The target is BlaI, a transcriptional regulator from Actinomycetes; the sequence used may represent only one domain. The binding site runs across strands, the loops beside them and nearby helices, and the binder is a 114-residue nanobody. All structures and binding effects described here are predicted by computer rather than measured in a laboratory.

Target sequence: MTARKTTSRASRRTAARQTRPLPGLGELEAAIMDVVWRTDDAVRVRDVLDELEPLRKPAYTTVMTVMDNLYRKGWLSRELDGRAYSYQATRDRIQAATDALRELLADSGDPAAALLHFARSATTAESRALTRGLKERGRRR

Starting nanobody: QVQLVESGGGLVQAEGSLRLSCLVSGDIFDYYMTGWYRQAPGKQREFVARISSDGSTRYADSVRGRFTISKDNSKKTLYLQMGSLQPEDTAVYYCRLRSQDGYWGQGTQVTVSS

Modelled complex:
């Protein structure tokens, strides 16, 4: 009995792709990470290539090189599976966004001032999230 | 220095339950994806479950409906509630932070008897 698998692609098609690449990612890198984050499993280069938009699909070797660079940059972990690598994201999208935010703050020249300015103009939702996050940090022992 | 310490393993009869805990020292708990893996004697380590920053979860087909992953960010602790345990669930269970090369705990033994 061969296993039957259903891959849900409907959730991807209903979500608008309106976001810009995270800081530190080029356009192809961001597209590859979007595929990796959607897949939920380890992926090979071929799997990523098959998921990229057909009209602008890069060569296999280009995707392979970029995925290896993402590994070297810490965006992907990898394991040798037979003769080819399988890759997984090291962080989910929210964790990666948090890392990018920290890099922006570090590059600002005055992270504390940048945070203060952000907090002064925070939306109600942002203020609630910050308060909860700081409360959870304060309980850490 | 990052340490991952699993606990809660042991011997349990089939259909029983166990709750595993993984305490993560250091500030990297929320930085990397976290999950549970297991390794039965003579087999390769396999994925069991993971939890994302938004609370969404993923399970291996073999444990879906029987195991529940959760985490408590304030305690820096990852949990695995295991129910309806069967002998084939016997393994060393590991928690993992999925960095580039991986951070792993030392493992906790779960043995399910018939």
């Amino acid at each position: 009995m061969t296993a039957r698998k259903t891959t849900s692609r409907a959730s991807r098609r209903t979500a608008a792709r309106q976001t810009r690449p995270l800081p530190g990612l080029g356009e192809l890198e961001a597209a590859i990470m979007d595929v990796v984050w959607r897949t939920d499993d380890a992926v090979r280069v071929r799997d990523v290539l098959d998921e990229l938009e057909p009209l602008r699909k890069p060569a296999y070797t280009t995707v392979m090189t970029v995925m290896d660079n993402l590994y070297r940059k810490g965006w992907l972990s990898r394991e040798l599976d037979g003769r080819a690598y399988s890759y997984q994201a090291t962080r989910d999208r929210i964790q990666a966004a948090t890392d990018a935010l920290r890099e922006l703050l570090a590059d600002s020249g005055d992270p504390a001032a940048a945070l203060l300015h952000f907090a002064r103009s925070a939306t109600t939702a942002e203020s609630r999230a910050l308060t909860r996050g700081l409360k959870e940090r304060g309980r850490r022992r | 220095q990052v340490q991952l310490v699993e606990s809660g393993g042991g011997l349990v009869q089939a259909e029983g339950s166990l709750r595993l805990s993984c305490l993560v020292s250091g500030d990297i708990f929320d930085y990397y994806m976290t999950g549970w893996y297991r390794q039965a004697p003579g087999k390769q380590r396999e994925f069991v479950a993971r939890i994302s920053s938004d609370g969404s979860t993923r399970y291996a087909d073999s444990v879906r409906g029987r195991f529940t992953i959760s985490k408590d960010n304030s305690k820096k602790t990852l949990y695995l509630q295991m129910g309806s345990l069967q002998p084939e669930d016997t393994a060393v269970y590991y928690c993992r932070l999925r960095s580039q090369d991986g951070y792993w705990g030392q493992g906790t033994q779960v043995t399910v008897s018939s």

Residues are numbered sequentially along each chain, not by an antibody scheme. Each round makes one swap in the parent sequence, the best nanobody so far, and is judged against it.

## Round 1: position 50

Problem: Arg50 in CDR2 forms a salt bridge with target Asp40. Is predicted binding gained or reduced by swapping arginine 50 to glutamate?

Solution: Gained, and this becomes the parent sequence. Glu50 has no steady contact. Binder Gln100 gains a hydrogen bond to the target's Arg72 backbone and binder Asp101 packs against target Tyr71, while binder Met33 and Arg98 lose contacts. The benefit may be indirect, but the contacts do not settle it.

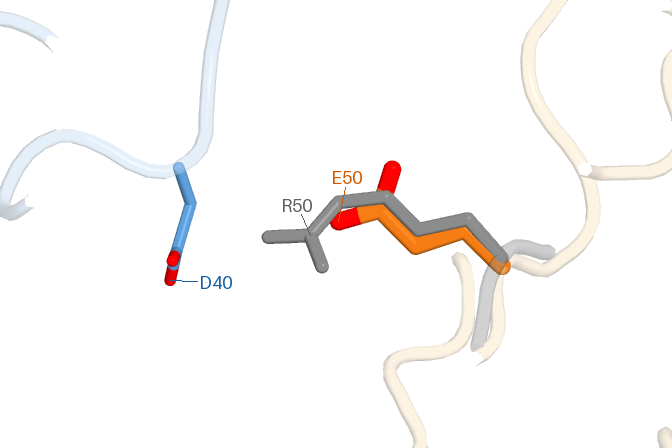
Arginine 50 to glutamate, with the old side chain gray, the new one orange and target Asp40 blue. Dashes in these pictures mark polar contacts in a single prediction; only those that persist from model to model count as bonds in the text.

## Round 2: position 33

Problem: Met33 in CDR1 shares a backbone hydrogen bond with target Thr90 and lies against target Arg91 and Asp92. Will the target be bound less tightly after swapping methionine 33 to isoleucine?

Solution: Yes, less tightly in the model, so Met33 stays. Isoleucine keeps the backbone bond but packs on target Thr90 instead of Asp92, and binder Tyr31 loses hold of target Arg91. The branched side chain probably fits less well than flexible methionine.

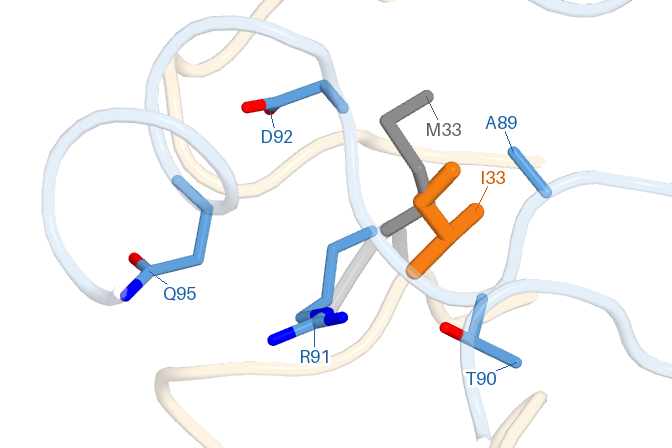
Methionine 33 to isoleucine, with target Thr90, Arg91 and Asp92.

## Round 3: position 58

Problem: Arg58 in CDR2 packs on target Asp40, hydrogen-bonds to its backbone and forms a salt bridge with target Asp41. Is predicted binding stronger or weaker after swapping arginine 58 to lysine?

Solution: Neither; about equal, and Arg58 stays. Lysine makes the same contacts, suggesting that either long, positive side chain suits this acidic loop.

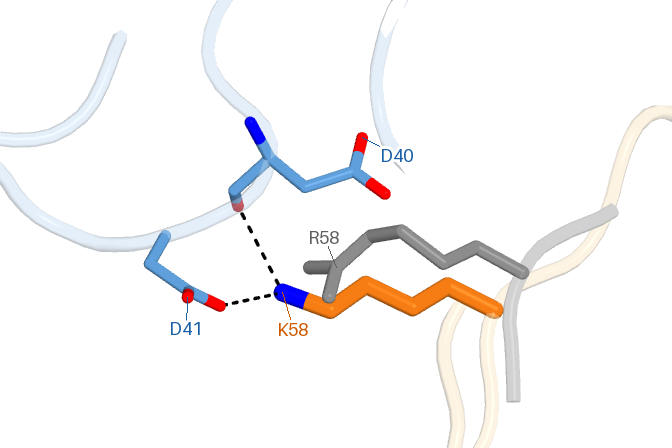
Arginine 58 to lysine, with target Asp40 and Asp41.

## Round 4: position 52

Problem: Ser52 in CDR2 only grazes target Asp92. Would you expect swapping serine 52 to asparagine to loosen the binder's hold?

Solution: No, the predicted hold is essentially unchanged, and Ser52 stays. Asparagine also just brushes that aspartate, so its amide appears to add little.

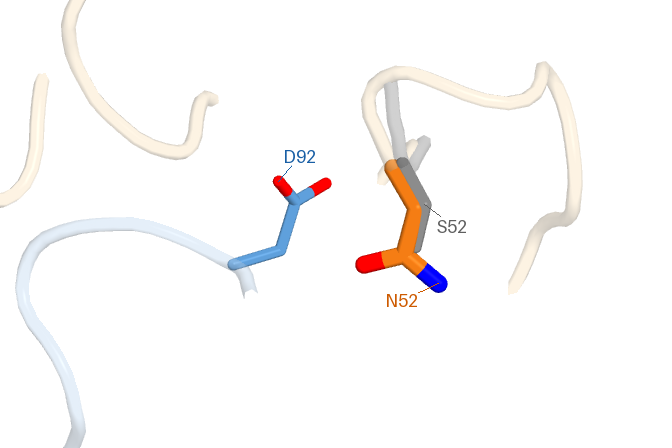
Serine 52 to asparagine, with target Asp92.

## Round 5: position 53

Problem: Ser53 in CDR2 hydrogen-bonds to target Asp92 through both backbone and side chain, and rests against target Ile94 and Gln95. Is serine 53 to tryptophan a good or bad idea for binding?

Solution: A bad idea; predicted binding drops sharply, and Ser53 stays. The model cannot place the binder reliably. Tryptophan removes the hydroxyl and is probably too bulky for this spot.

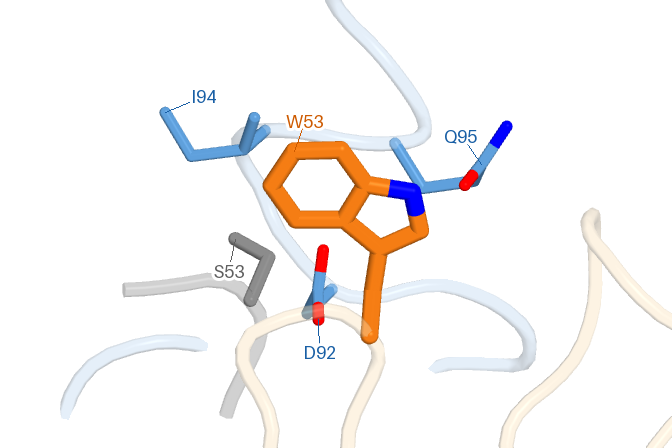
Serine 53 to tryptophan, with target Asp92, Ile94 and Gln95.

## Round 6: position 99

Problem: Ser99 in CDR3 makes only glancing contact with target Ser77 and Thr90. Is swapping serine 99 to threonine better, worse or a tie?

Solution: Better, by prediction, and Thr99 joins the parent sequence. The backbones of binder Thr99 and Gln100 now hydrogen-bond to target Ser77, and binder Arg98 packs against it. Threonine's branching favors an extended backbone, which may align CDR3 with the target strand.

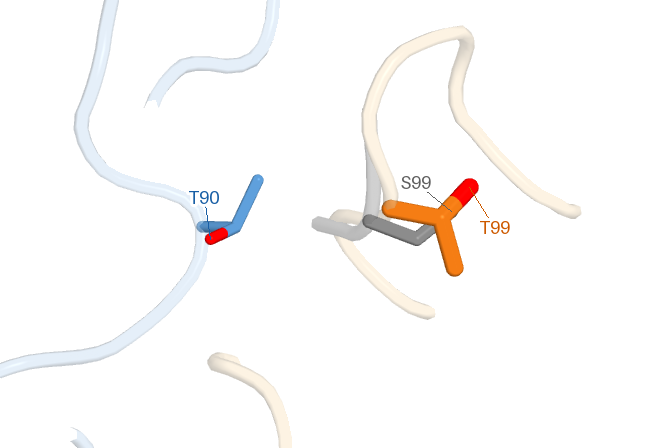
Serine 99 to threonine, with target Thr90.

## Round 7: position 98

Problem: Arg98 in CDR3 packs on target Ser77 and Gln88, and hydrogen-bonds to Gln88 and the target's Ala89 backbone. Is predicted binding gained or reduced by swapping arginine 98 to leucine?

Solution: Greatly reduced, so Arg98 stays. No dependable binding arrangement emerges. Leucine's side chain is shorter and cannot hydrogen-bond, so it likely leaves these polar partners unsatisfied.

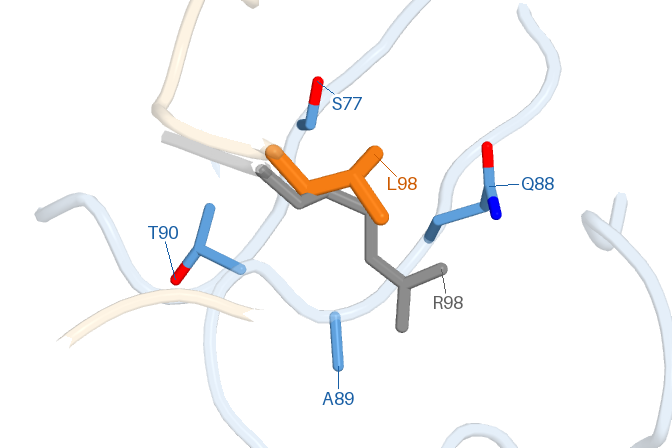
Arginine 98 to leucine, with target Ser77, Gln88 and Ala89.

## Round 8: position 101

Problem: Asp101 in CDR3 hydrogen-bonds to target Tyr71 and packs against it. Will the target be bound less tightly after swapping aspartate 101 to methionine?

Solution: Yes, less tightly as computed, and Asp101 stays. Methionine finds no lasting partner, and binder residues 98 to 100 lose their contacts with target Ser77, although binder Tyr32 engages target Arg91. The aspartate's bond may steady the whole loop.

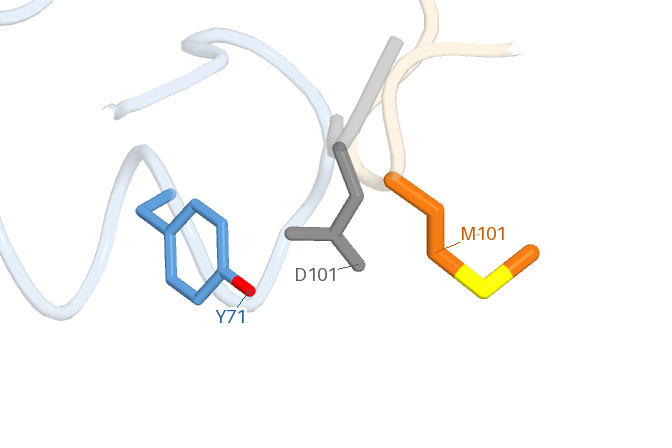
Aspartate 101 to methionine, with target Tyr71.

## Round 9: position 98

Problem: Binder Arg98 still meets target Ser77, Gln88 and Ala89. Is predicted binding stronger or weaker after swapping arginine 98 to lysine?

Solution: Much weaker, and Arg98 stays. As with leucine, the binder's placement becomes uncertain. Positive charge alone seems insufficient; the site probably needs arginine's reach and its flat, hydrogen-bonding guanidinium group.

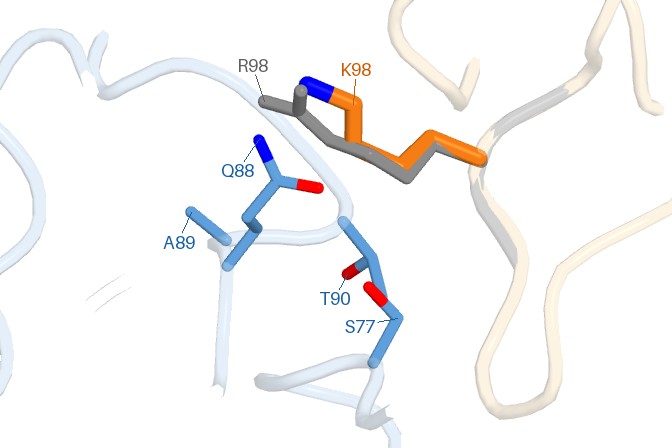
Arginine 98 to lysine, with target Ser77, Gln88 and Ala89.

## Round 10: position 31

Problem: Tyr31 in CDR1 packs on and hydrogen-bonds to target Arg91 and Asp99. Would you expect swapping tyrosine 31 to threonine to loosen the hold?

Solution: No, the modelled hold is about the same, and Tyr31 stays. Threonine only skims target Arg91 and Gln95, but binder Tyr32 now packs on and hydrogen-bonds to Arg91, perhaps compensating.

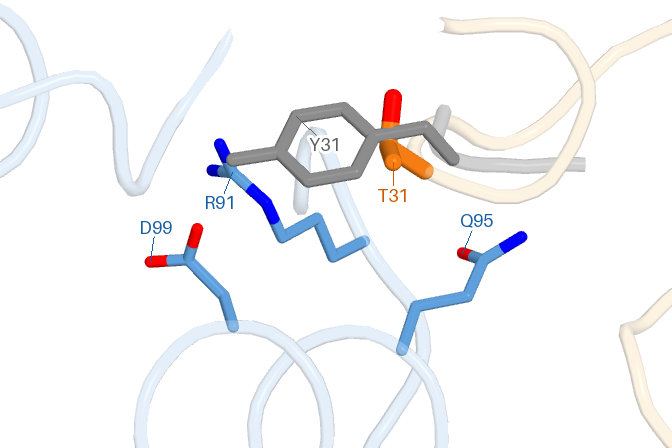
Tyrosine 31 to threonine, with target Arg91, Gln95 and Asp99.

## Round 11: position 31

Problem: Binder Tyr31 again starts against target Arg91 and Asp99. Is tyrosine 31 to lysine a good or bad idea for binding?

Solution: Neither, really. Predicted binding holds steady, and Tyr31 stays. Lysine forms no salt bridge with target Asp99 and hardly reaches target Arg91 or Gln95. Binder Tyr32 again moves against Arg91, so the ring at 31 appears dispensable.

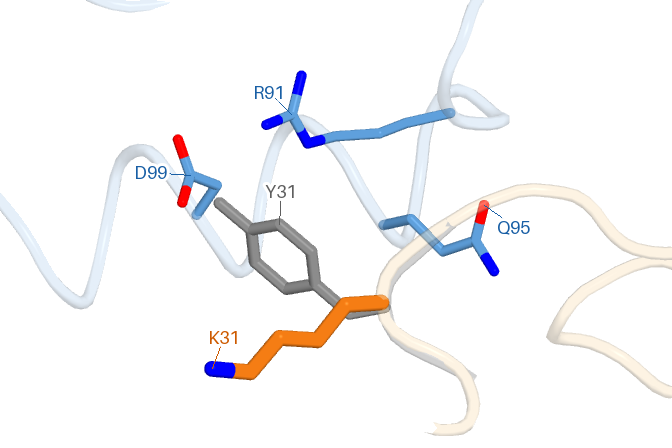
Tyrosine 31 to lysine, with target Arg91, Gln95 and Asp99.

## Round 12: position 27

Problem: Asp27 in CDR1 pairs with target Arg140 in the starting design but has no stable contact in the parent sequence. Is swapping aspartate 27 to glutamate better, worse or a tie?

Solution: A predicted tie, so Asp27 stays. Despite its extra length, glutamate finds no steady partner either.

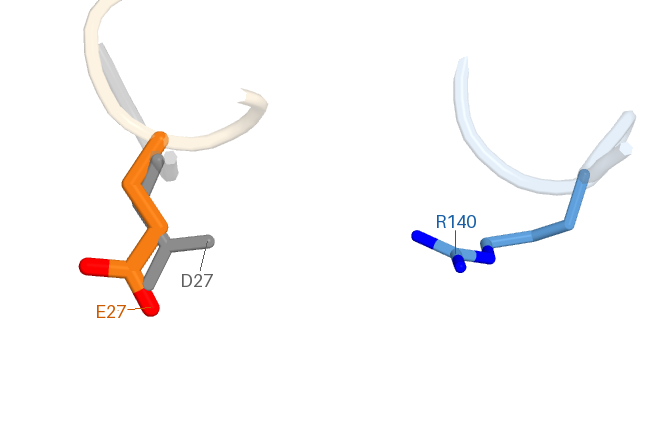
Aspartate 27 to glutamate, with target Arg140.

## Round 13: position 52

Problem: Binder Ser52 remains in faint contact with target Asp92. Is predicted binding gained or reduced by swapping serine 52 to histidine?

Solution: Neither; it is about the same, and Ser52 stays. Histidine, like asparagine, scarcely meets the aspartate, suggesting that this position has room but little to grip.

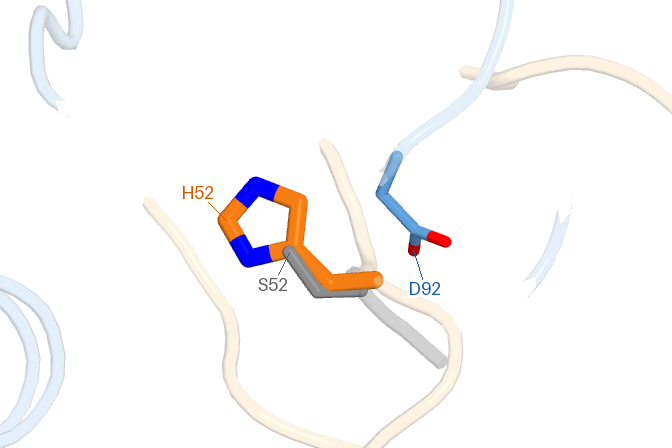
Serine 52 to histidine, with target Asp92.

## Round 14: position 53

Problem: Binder Ser53 hydrogen-bonds to target Asp92 and packs on target Ile94. Will the target be bound less tightly after swapping serine 53 to arginine?

Solution: Yes, far less tightly by prediction, so Ser53 stays. Arginine could in principle pair with the aspartate, yet no reliable complex emerges. Together with tryptophan, this points to a space made for a small side chain.

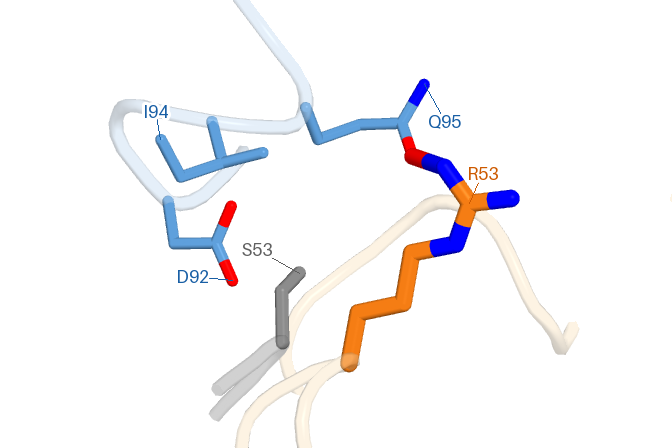
Serine 53 to arginine, with target Asp92, Ile94 and Gln95.

## Round 15: position 99

Problem: The backbone of binder Thr99 hydrogen-bonds to target Ser77. Is predicted binding stronger or weaker after swapping threonine 99 to methionine?

Solution: Weaker, and Thr99 stays. Methionine merely brushes target Ser77 and Thr90, and binder Arg98 and Gln100 also let go of Ser77, though binder Tyr32 gains packing on target Arg91. Methionine and serine are both unbranched, supporting the idea that threonine's shape positions the backbone.

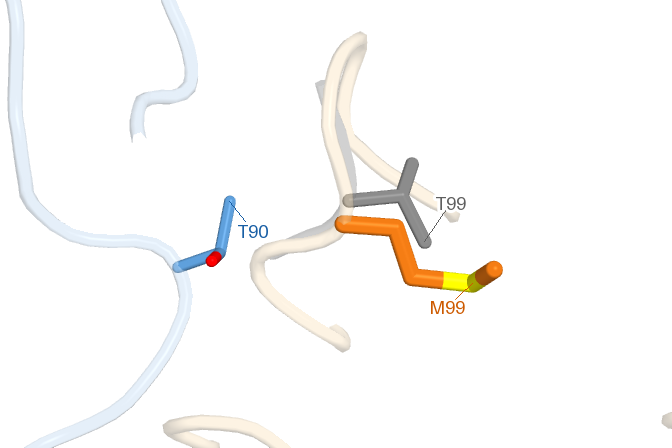
Threonine 99 to methionine, with target Thr90.

## Round 16: position 101

Problem: Binder Asp101 still packs on and hydrogen-bonds to target Tyr71. Would you expect swapping aspartate 101 to alanine to loosen the hold?

Solution: Yes, the predicted hold loosens greatly, and Asp101 stays. As with methionine, the contacts with target Tyr71 from this position and with target Ser77 from its neighbors vanish, while binder Tyr32 packs on target Arg91. Losing the carboxylate probably harms both variants; the contacts do not explain why alanine fares worse.

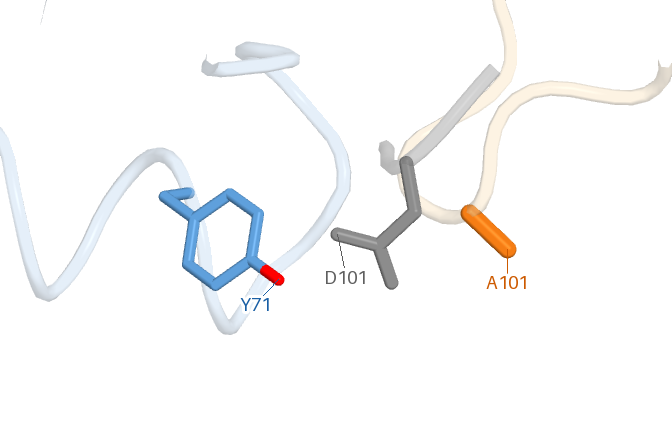
Aspartate 101 to alanine, with target Tyr71.

## Round 17: position 100

Problem: Gln100 in CDR3 packs on target Tyr71 and Gly74 and hydrogen-bonds to the Tyr71 backbone, while its own backbone bonds to target Ser77 and Arg78. Is glutamine 100 to proline a good or bad idea for binding?

Solution: A good idea; predicted affinity rises, and Pro100 joins the parent sequence. Proline gives up the bond to Tyr71 but keeps its other contacts and adds packing on target Thr90, while binder Arg98 stops packing on target Ser77. The ring may fill this spot and stiffen CDR3 in its bound shape.

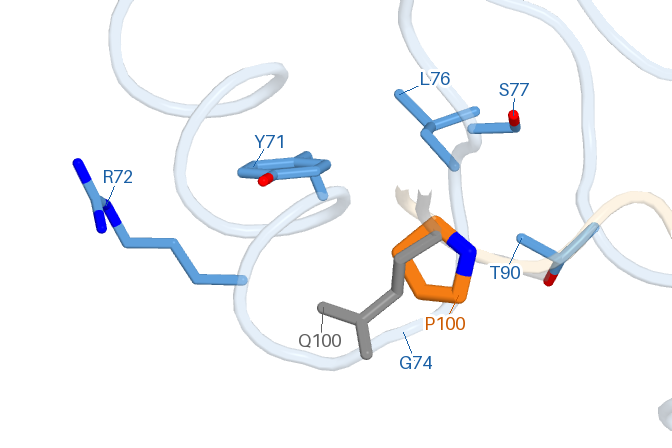
Glutamine 100 to proline, with target Tyr71, Gly74, Ser77 and Thr90.

## What the target wants

The best design carries Glu50, Thr99 and Pro100. It is predicted to bind far better than the starting nanobody, with a confidently modelled interface.

Final nanobody: QVQLVESGGGLVQAEGSLRLSCLVSGDIFDYYMTGWYRQAPGKQREFVAEISSDGSTRYADSVRGRFTISKDNSKKTLYLQMGSLQPEDTAVYYCRLRTPDGYWGQGTQVTVSS

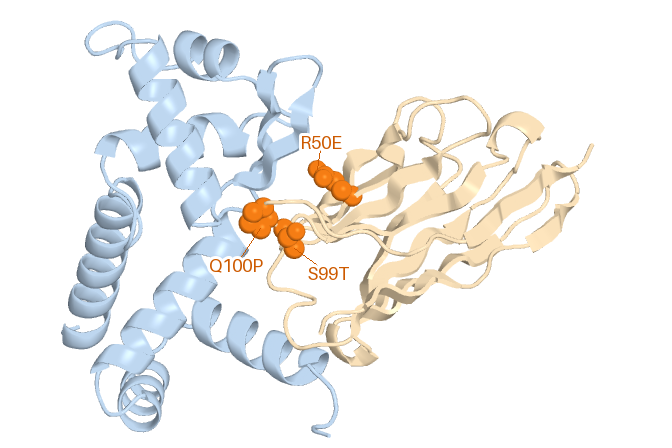
The final complex, with the target pale blue, the binder pale orange and the side chains that differ from the start as orange spheres.

The predictions favor a well-ordered CDR3 along the target's Ser77 strand. That means arginine at binder position 98 reaching target Gln88 and Ala89, branched threonine at 99, proline at 100 against target Tyr71, Gly74 and Thr90, and aspartate at 101 hydrogen-bonding to Tyr71. Binder Arg96 also forms a salt bridge with target Glu79, though no swap tests it.

Around target Thr90 to Ile94, the predictions favor flexible methionine at binder position 33 and small, hydrogen-bonding serine at 53. Either arginine or lysine at binder position 58 suits target Asp40 and Asp41. Glutamate is preferred to arginine at binder position 50 for unclear reasons, and positions 27, 31 and 52 tolerate the swaps tried.

In the binder, the predictions argue most strongly against bulk at 53, replacing Arg98 even with lysine, and removing the carboxylate at 101. Isoleucine at 33 and methionine at 99 are also best avoided.